# Shaping a nanobody against a Paenibacillus sigma subunit

The starting design is a 121-residue nanobody that rests all three CDR loops on helices and loops of its target, an RNA polymerase sigma subunit from Paenibacillus (possibly one domain of it).

Target sequence: MENELQVLMNNYNCVENTFIHKLSEESFFDFPSFWDYYNSVRVVIKETIDKPLDREISRAISFTHAKILEHIIWEYSDNNLGQIKNFPFDKLHLIIERLSFLVDGYFQGYLIDESNFDEELQNPLFNENV

Starting nanobody: QVQLVESGGGLVQPGGSLRLSCAASGIDLDHTLVGWYRQAPGKQRELVARSISREFPKYADSVKGRFTISRDNDKSTVYLQMNSLKPEDTAVYYCNIKSILVDAPDKQDSWGQGTQVTVSS

The two are predicted to dock like this:
């Protein structure tokens, strides 16, 4: 968990080479770092599911989620369309769905089995042809 | 024990509408994948609609824009609204409910016995 918690905190702090840094500072939607973030948060949830909520982890998850949503909203504004390179317009609803369950899962104490999500967006950690 | 009871099937003319219901007992619909499948004679069972969230249900291409899956978790009921029905929609329709949690005590699918939908002029 210590590595995964560091990935979460580095995204929250917009550290270089994180998904958030690439999204915010480099205007690029990088799928490998998105999945590194997403899967790291899944590990944090799994390791903390039976523990009281930690204020710092809760803040990092909530504000990182909000930052991602802010960039999505900005891409659909009338005066800023198309500013993020590699932006996944055709799969955005699947990304939003995953992130919503991730955040709710942290606060409610559950984890979704990735095989139940739409195969059009496949988590490479759980990538099976089914 | 999980039990699913489908209802609302019947005979309808092309262009008509039907609303299927699936009453679930023994399971909390929170954190479930709910789905409707259908099987025509001599064909394999196929996905019609499924949902793990209300915002982004998935539909078979053949029913998009005509069918709507919904659920009422407080009533433990899943619905399929079928509009603009065509003879090709004739099949037995099955409700399916599955826990989506990694720690679920029962990870096996639950199925109903099906309800017949016949679209004929």
């Amino acid at each position: 968990m210590e590595n995964e918690l560091q990935v979460l905190m580095n995204n929250y702090n917009c550290v270089e080479n994180t998904f958030i840094h690439k999204l915010s500072e480099e205007s690029f939607f990088d799928f490998p770092s998105f999945w590194d973030y997403y899967n790291s948060v899944r590990v944090v949830i799994k390791e903390t599911i039976d523990k009281p909520l930690d204020r710092e982890i809760s803040r990092a998850i909530s504000f990182t989620h909000a930052k991602i949503l802010e960039h999505i909203i900005w891409e659909y504004s009338d005066n800023n369309l198309g500013q993020i390179k590699n932006f996944p317009f055709d799969k955005l609803h699947l990304i939003i769905e995953r992130l919503s369950f991730l955040v709710d899962g942290y606060f409610q104490g559950y984890l979704i089995d990735e095989s139940n999500f739409d195969e059009e967006l496949q988590n490479p950690l759980f990538n099976e042809n089914v | 024990q999980v039990q699913l009871v489908e209802s609302g099937g019947g005979l309808v003319q092309p262009g008509g509408s039907l609303r299927l219901s699936c009453a679930a007992s023994g399971i909390d619909l929170d954190h479930t994948l709910v789905g409707w499948y259908r099987q025509a004679p001599g064909k394999q069972r196929e996905l019609v609609a499924r949902s793990i969230s209300r915002e982004f249900p998935k539909y078979a291409d053949s029913v998009k824009g005509r069918f709507t899956i919904s659920r009422d978790n407080d009533k433990s009921t899943v619905y399929l609204q079928m509009n603009s029905l065509k003879p090709e929609d004739t099949a037995v329709y099955y409700c399916n409910i599955k826990s989506i949690l990694v720690d679920a005590p029962d990870k096996q699918d639950s199925w109903g016995q099906g309800t017949q939908v016949t679209v004929s002029s």

Residues are numbered sequentially along each chain, without an antibody scheme. CDR1 touches target Tyr110, CDR2 meets target His93, Glu97, Phe101, Phe117 and Asp118, and CDR3 pairs backbone to backbone with target Leu111 and Asp113 while also reaching Asn116. Every structure and effect on binding here is a computed estimate, presumably sensible but never measured.

Each step mutates the incumbent, the best nanobody so far.

## F56M + K58R

Binder Phe56 rests on target His93, and binder Lys58 forms a salt bridge with target Asp118. What happens with methionine and arginine in their places?

The predicted effect is strongly negative. The variant cannot be placed reliably on the target, so contacts offer no explanation, and neither mutation can be blamed alone.

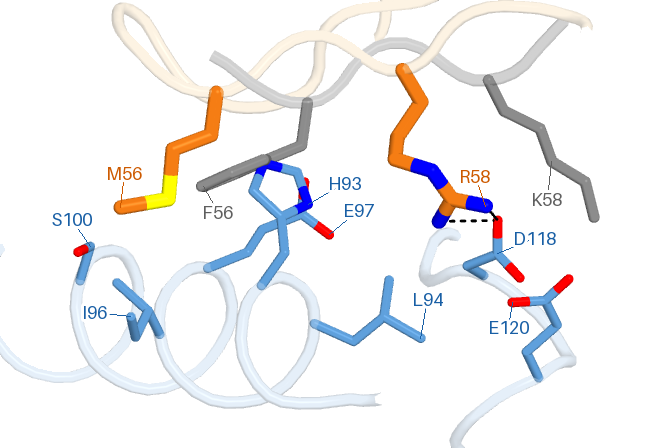
F56M + K58R near target His93, Glu97 and Asp118, with old side chains gray, new ones orange and target residues blue. These views use one predicted model apiece and draw its polar contacts as dashes; the text follows the consensus of the predictions, so the two can differ.

## K58H

Can histidine replace binder Lys58 opposite target Asp118?

This mutation is predicted to weaken binding. A hydrogen bond replaces the salt bridge, while binder Arg50 picks up a bridge to target Asp118. Mostly uncharged, histidine probably suits this acidic patch less well than lysine.

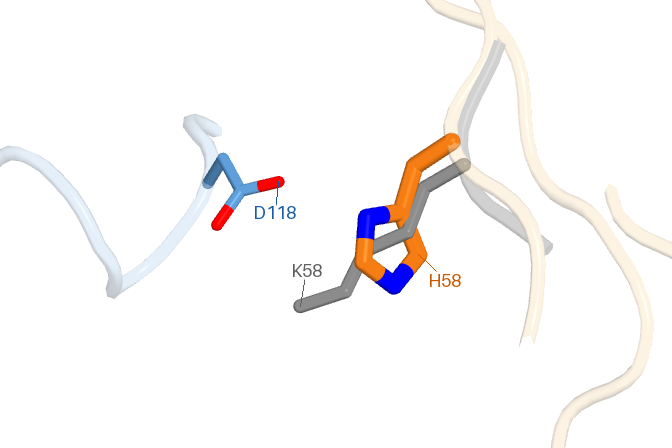
K58H beside target Asp118.

## S53Y

Binder Ser53 hydrogen-bonds to target Glu97 and lies against target Phe101. How does tyrosine fare here?

It is predicted to be highly deleterious, and no dependable binding pose emerges. The large, rigid ring may not fit the space that serine occupies.

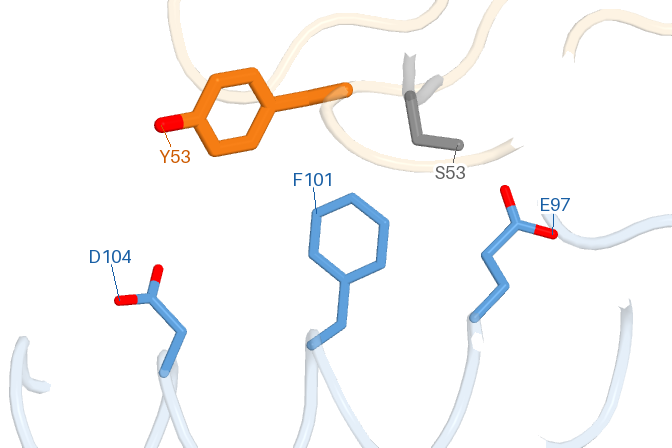
S53Y laid onto the earlier pose, near target Glu97, Phe101 and Asp104.

## R50Y + S53A

Binder Arg50 skims the target from Asn116 to Glu119. What if it becomes tyrosine while alanine replaces binder Ser53, the partner of target Glu97?

The pair is predicted to weaken binding greatly, leaving the nanobody's placement uncertain. Losing a positive charge or a hydroxyl near acidic residues could be responsible, but their effects cannot be separated.

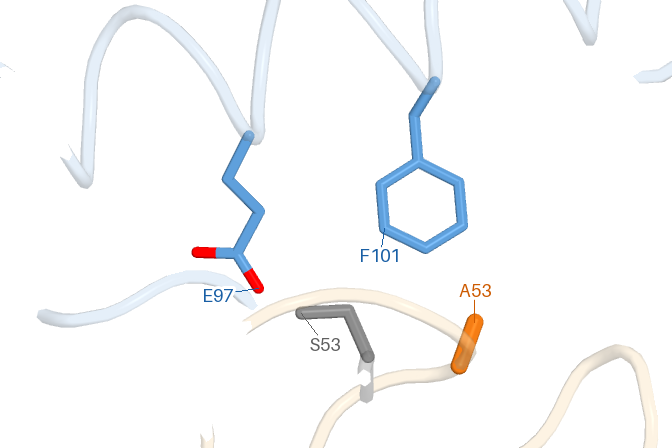
S53A laid onto the earlier pose, near target Glu97 and Phe101.

## L33N

Binder Leu33 only grazes target Asn116. What does a polar asparagine do in its place?

The change is predicted to be about neutral and is not kept. Binder Asn33 gains a hydrogen bond to target Asn116 as binder Lys98 loses its own, so the exchange may simply cancel out.

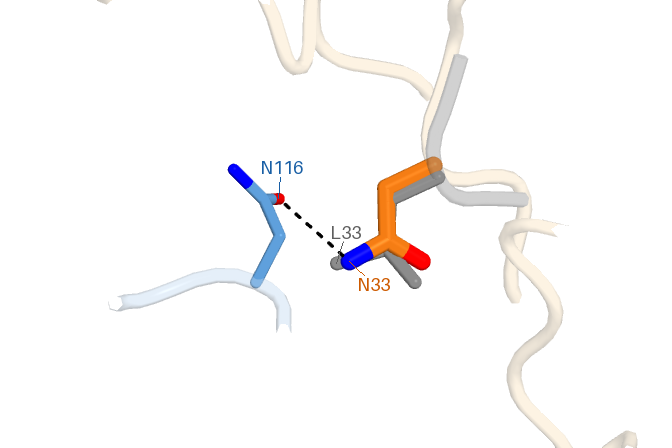
L33N beside target Asn116.

## K98R + S99T

Binder Lys98 hydrogen-bonds to target Asn116, which binder Ser99 hardly reaches. What follows when they become arginine and threonine?

The predicted effect is positive, and this variant becomes the incumbent. Both new residues make only faint contact with target Asn116, so the contacts do not explain the gain or show which mutation supplies it.

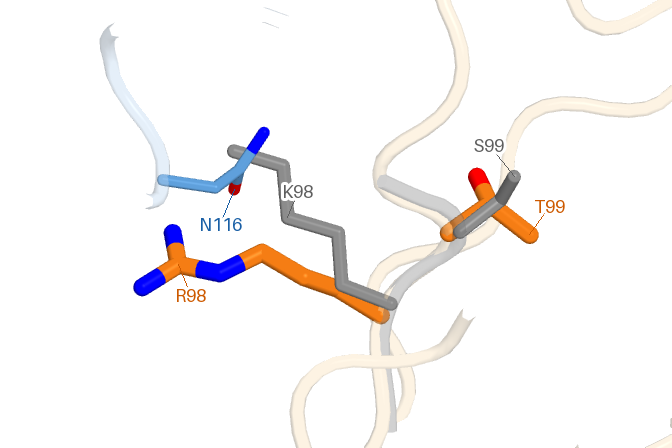
K98R + S99T beside target Asn116.

## I100L

Binder Ile100 sits against target Ile112 and Asn116 and pairs its backbone with target Asp113. Does switching to its isomer, leucine, matter?

The swap is predicted to be strongly deleterious. Leucine keeps those contacts and even adds a backbone hydrogen bond to target Asn116, leaving the loss unexplained. Perhaps isoleucine's branching near the backbone helps hold CDR3 extended.

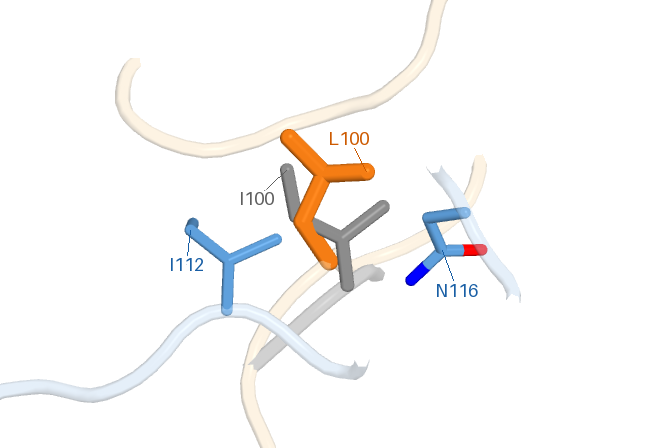
I100L against target Ile112 and Asn116.

## I52V

Binder Ile52 nestles against target Phe101, Asn116 and Phe117. What comes of trimming it to valine?

Binding is predicted to weaken. Valine retains its packing with target Phe101 alone, suggesting that it is too short to span this largely aromatic patch.

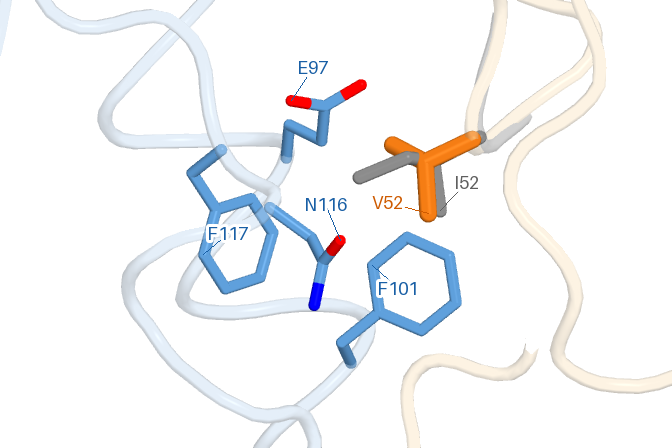
I52V among target Glu97, Phe101, Asn116 and Phe117.

## S53G + R98K

Binder Ser53 engages target Glu97 and Phe101, while binder Arg98 brushes target Asn116. What if the serine becomes glycine and the arginine returns to lysine?

Together they have a negative predicted effect. Lysine recovers its hydrogen bond to target Asn116, but glycine loses the bond to target Glu97 and scarcely meets Phe101. Either mutation could account for the decline.

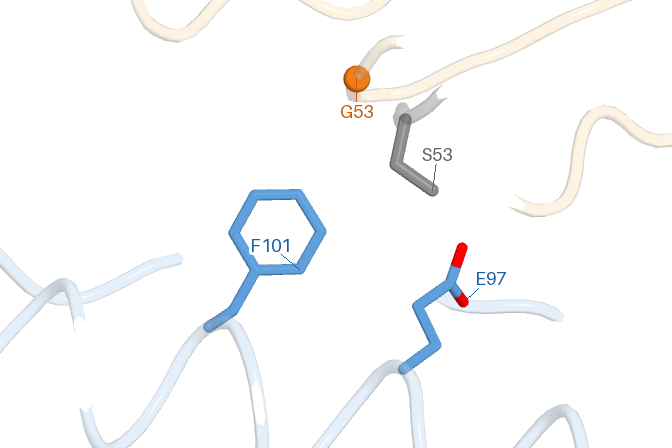
S53G near target Glu97 and Phe101.

## L101F

Binder Leu101 leans on target Tyr110. How does an aromatic phenylalanine compare?

It is predicted to be deleterious, although the ring still meets target Tyr110 and also reaches Ile112. The contacts give no clear reason; the added bulk may sit awkwardly beside the paired backbones.

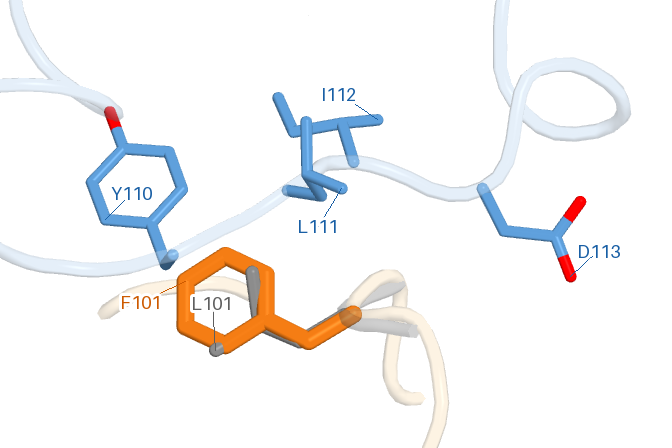
L101F along target Tyr110, Leu111, Ile112 and Asp113.

## F56W

In the incumbent, binder Phe56 covers target His93, Ile96 and Glu97. What does the larger tryptophan bring?

The predicted effect is roughly neutral, so phenylalanine stays. Tryptophan lies against target His93 and Glu97 but no longer Ile96, and its extra surface apparently buys nothing.

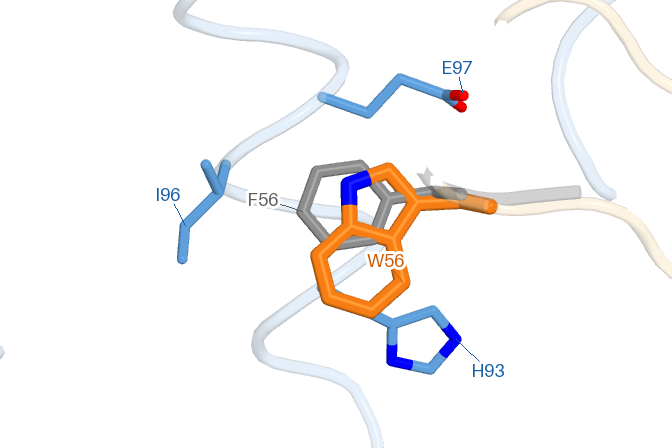
F56W near target His93, Ile96 and Glu97.

## F56N

And if a small, polar asparagine replaces binder Phe56 on that same target helix?

Predicted binding is essentially unchanged, and the incumbent stands. Asparagine hydrogen-bonds to target Glu97 and the backbone of target His93, which plausibly compensates for the missing ring.

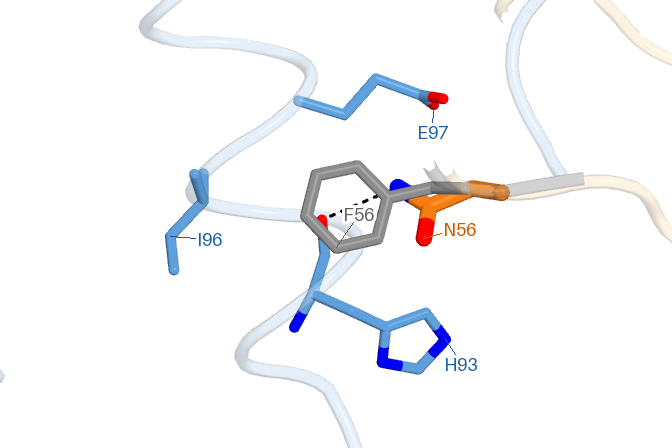
F56N near target His93, Ile96 and Glu97.

## L101G

What happens when glycine removes the side chain that binder Leu101 sets against target Tyr110?

This is predicted to weaken binding sharply, with no trustworthy pose remaining. Lost packing and a floppier CDR3 are both plausible causes. Given the phenylalanine result, the position seems to prefer a medium-sized side chain.

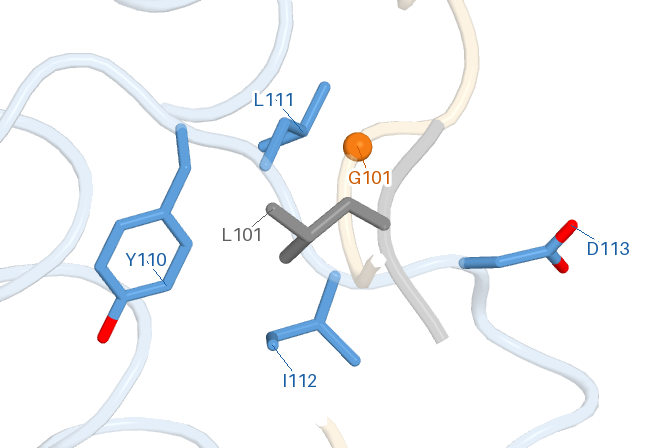
L101G along target Tyr110, Leu111, Ile112 and Asp113.

## L33R

Binder Leu33 still makes only glancing contact with target Asn116. How does arginine do there?

The mutation is predicted to be beneficial and joins the incumbent. Binder Arg33 hydrogen-bonds to the backbone of target Asn116, and binder Ile52 gains contact with target Glu97. Arginine's reach, and its charge near an acidic loop, may provide what asparagine could not.

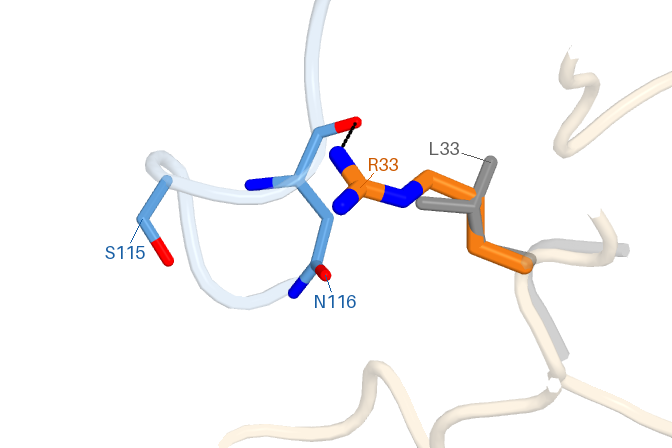
L33R beside target Ser115 and Asn116.

## I100L with binder Arg33 present

Binder Ile100 still contacts target Ile112, Asp113 and Asn116. What does leucine do in this new background?

The predicted effect is negative. Leucine adds packing with target Phe101 and a backbone hydrogen bond to target Asn116, and binder Lys58 gains a salt bridge to target Glu119. These gains do not explain the outcome, which again suggests a preference for isoleucine's shape.

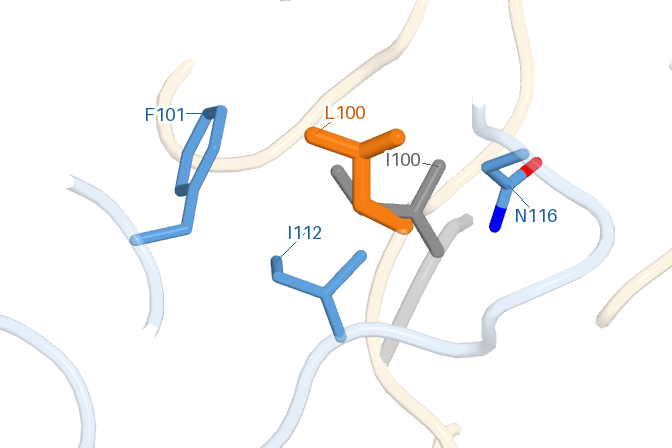
I100L among target Phe101, Ile112 and Asn116.

## F56D

Binder Phe56 now lies over target His93 and Glu97. Can aspartate take its place?

Aspartate is predicted to be severely deleterious. It still touches target His93 but puts a negative charge close to target Glu97. Since the similarly sized asparagine is tolerated in an earlier step, repulsion is the likely cause.

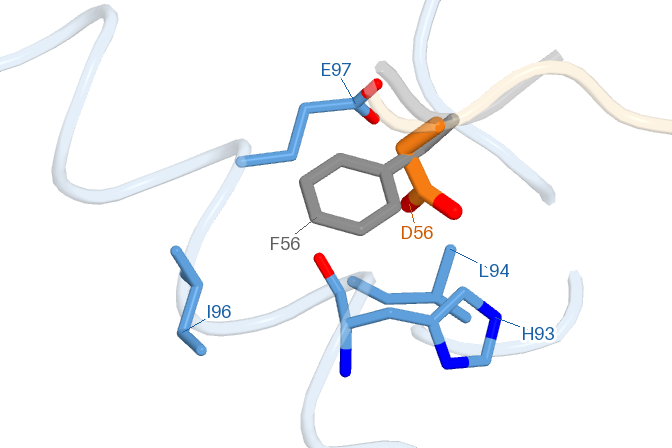
F56D near target His93, Leu94, Ile96 and Glu97.

## H31Y + S53M

Binder His31 rests on target Tyr110, and binder Ser53 engages target Glu97 and Phe101. What results from tyrosine and methionine, respectively?

The pair is predicted to be about neutral and is not carried forward. Both new side chains touch target Tyr110, and methionine keeps target Phe101 but gives up the bond to Glu97. Binder Arg50 trades its salt bridge with target Glu119 for bridges to Glu97 and Asp118. Gains and losses may balance, with flexible methionine perhaps fitting where a rigid ring cannot.

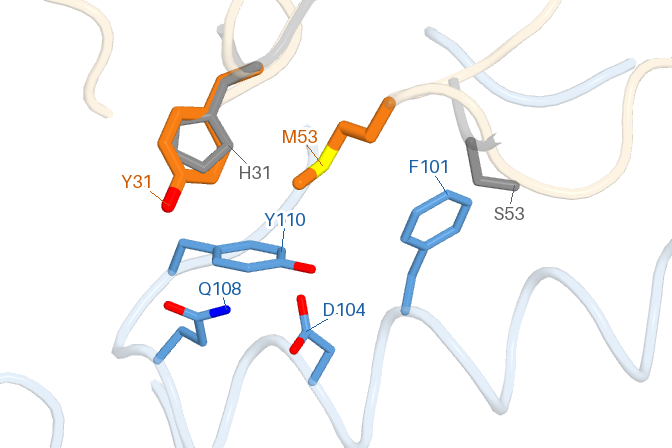
H31Y + S53M near target Phe101, Asp104, Gln108 and Tyr110, with the old binder laid onto the new pose.

## I52L

Binder Ile52 presses against target Glu97, Phe101 and Phe117. What does leucine's different branching do here?

It is predicted to strengthen binding, and the mutation is kept. Leucine touches the same residues, while binder Ser53 gains packing against target Glu97. A subtly better fit is the likely reason, with leucine retaining the bulk that valine lacks.

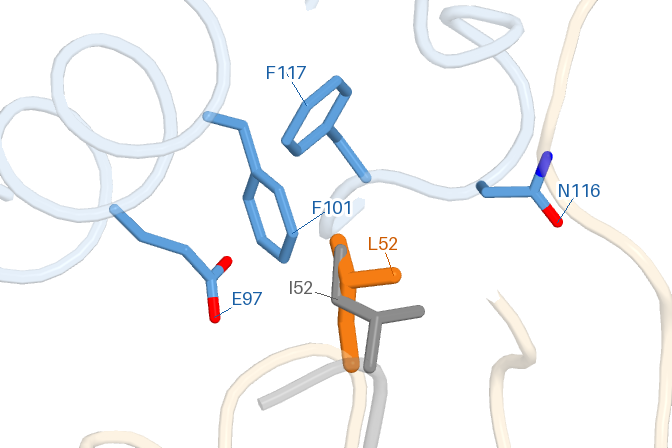
I52L among target Glu97, Phe101, Asn116 and Phe117.

## L33R + I52L + K98R + S99T

The best design overall carries these four mutations, and their combined predicted effect relative to the start is strongly positive.

Final nanobody: QVQLVESGGGLVQPGGSLRLSCAASGIDLDHTRVGWYRQAPGKQRELVARSLSREFPKYADSVKGRFTISRDNDKSTVYLQMNSLKPEDTAVYYCNIRTILVDAPDKQDSWGQGTQVTVSS

In its confidently modelled interface, binder Arg98 now hydrogen-bonds to target Ser115 and Asn116. Salt bridges join binder Arg50 to target Glu119, and binder Lys58 to target Asp118 and Glu120.

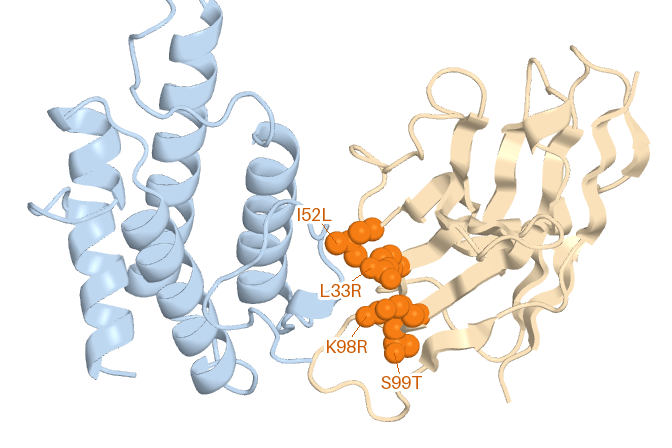
The whole final complex, with the target pale blue, the binder pale orange and the mutated side chains as orange spheres.

## What this target wants

The predictions favor a CDR3 whose Ile100 and Val102 pair backbones with target Asp113 and Leu111, with binder Leu101 and His31 against target Tyr110. Binder position 52 does best with leucine, which spans target Phe101 and Phe117.

Around target Asn116 and the acidic loop after it, they favor long, positive side chains: binder Arg33, Arg50, Lys58 and Arg98, the last introduced together with Thr99. Serine suits binder position 53, though methionine is tolerated alongside H31Y, and position 56 accepts an aromatic ring or a neutral amide.

On the binder, the predictions argue against negative charge at 56, tyrosine at 53, histidine at 58, a shorter side chain at 52, leucine at 100, and glycine or phenylalanine at 101, even where such a mutation adds contacts.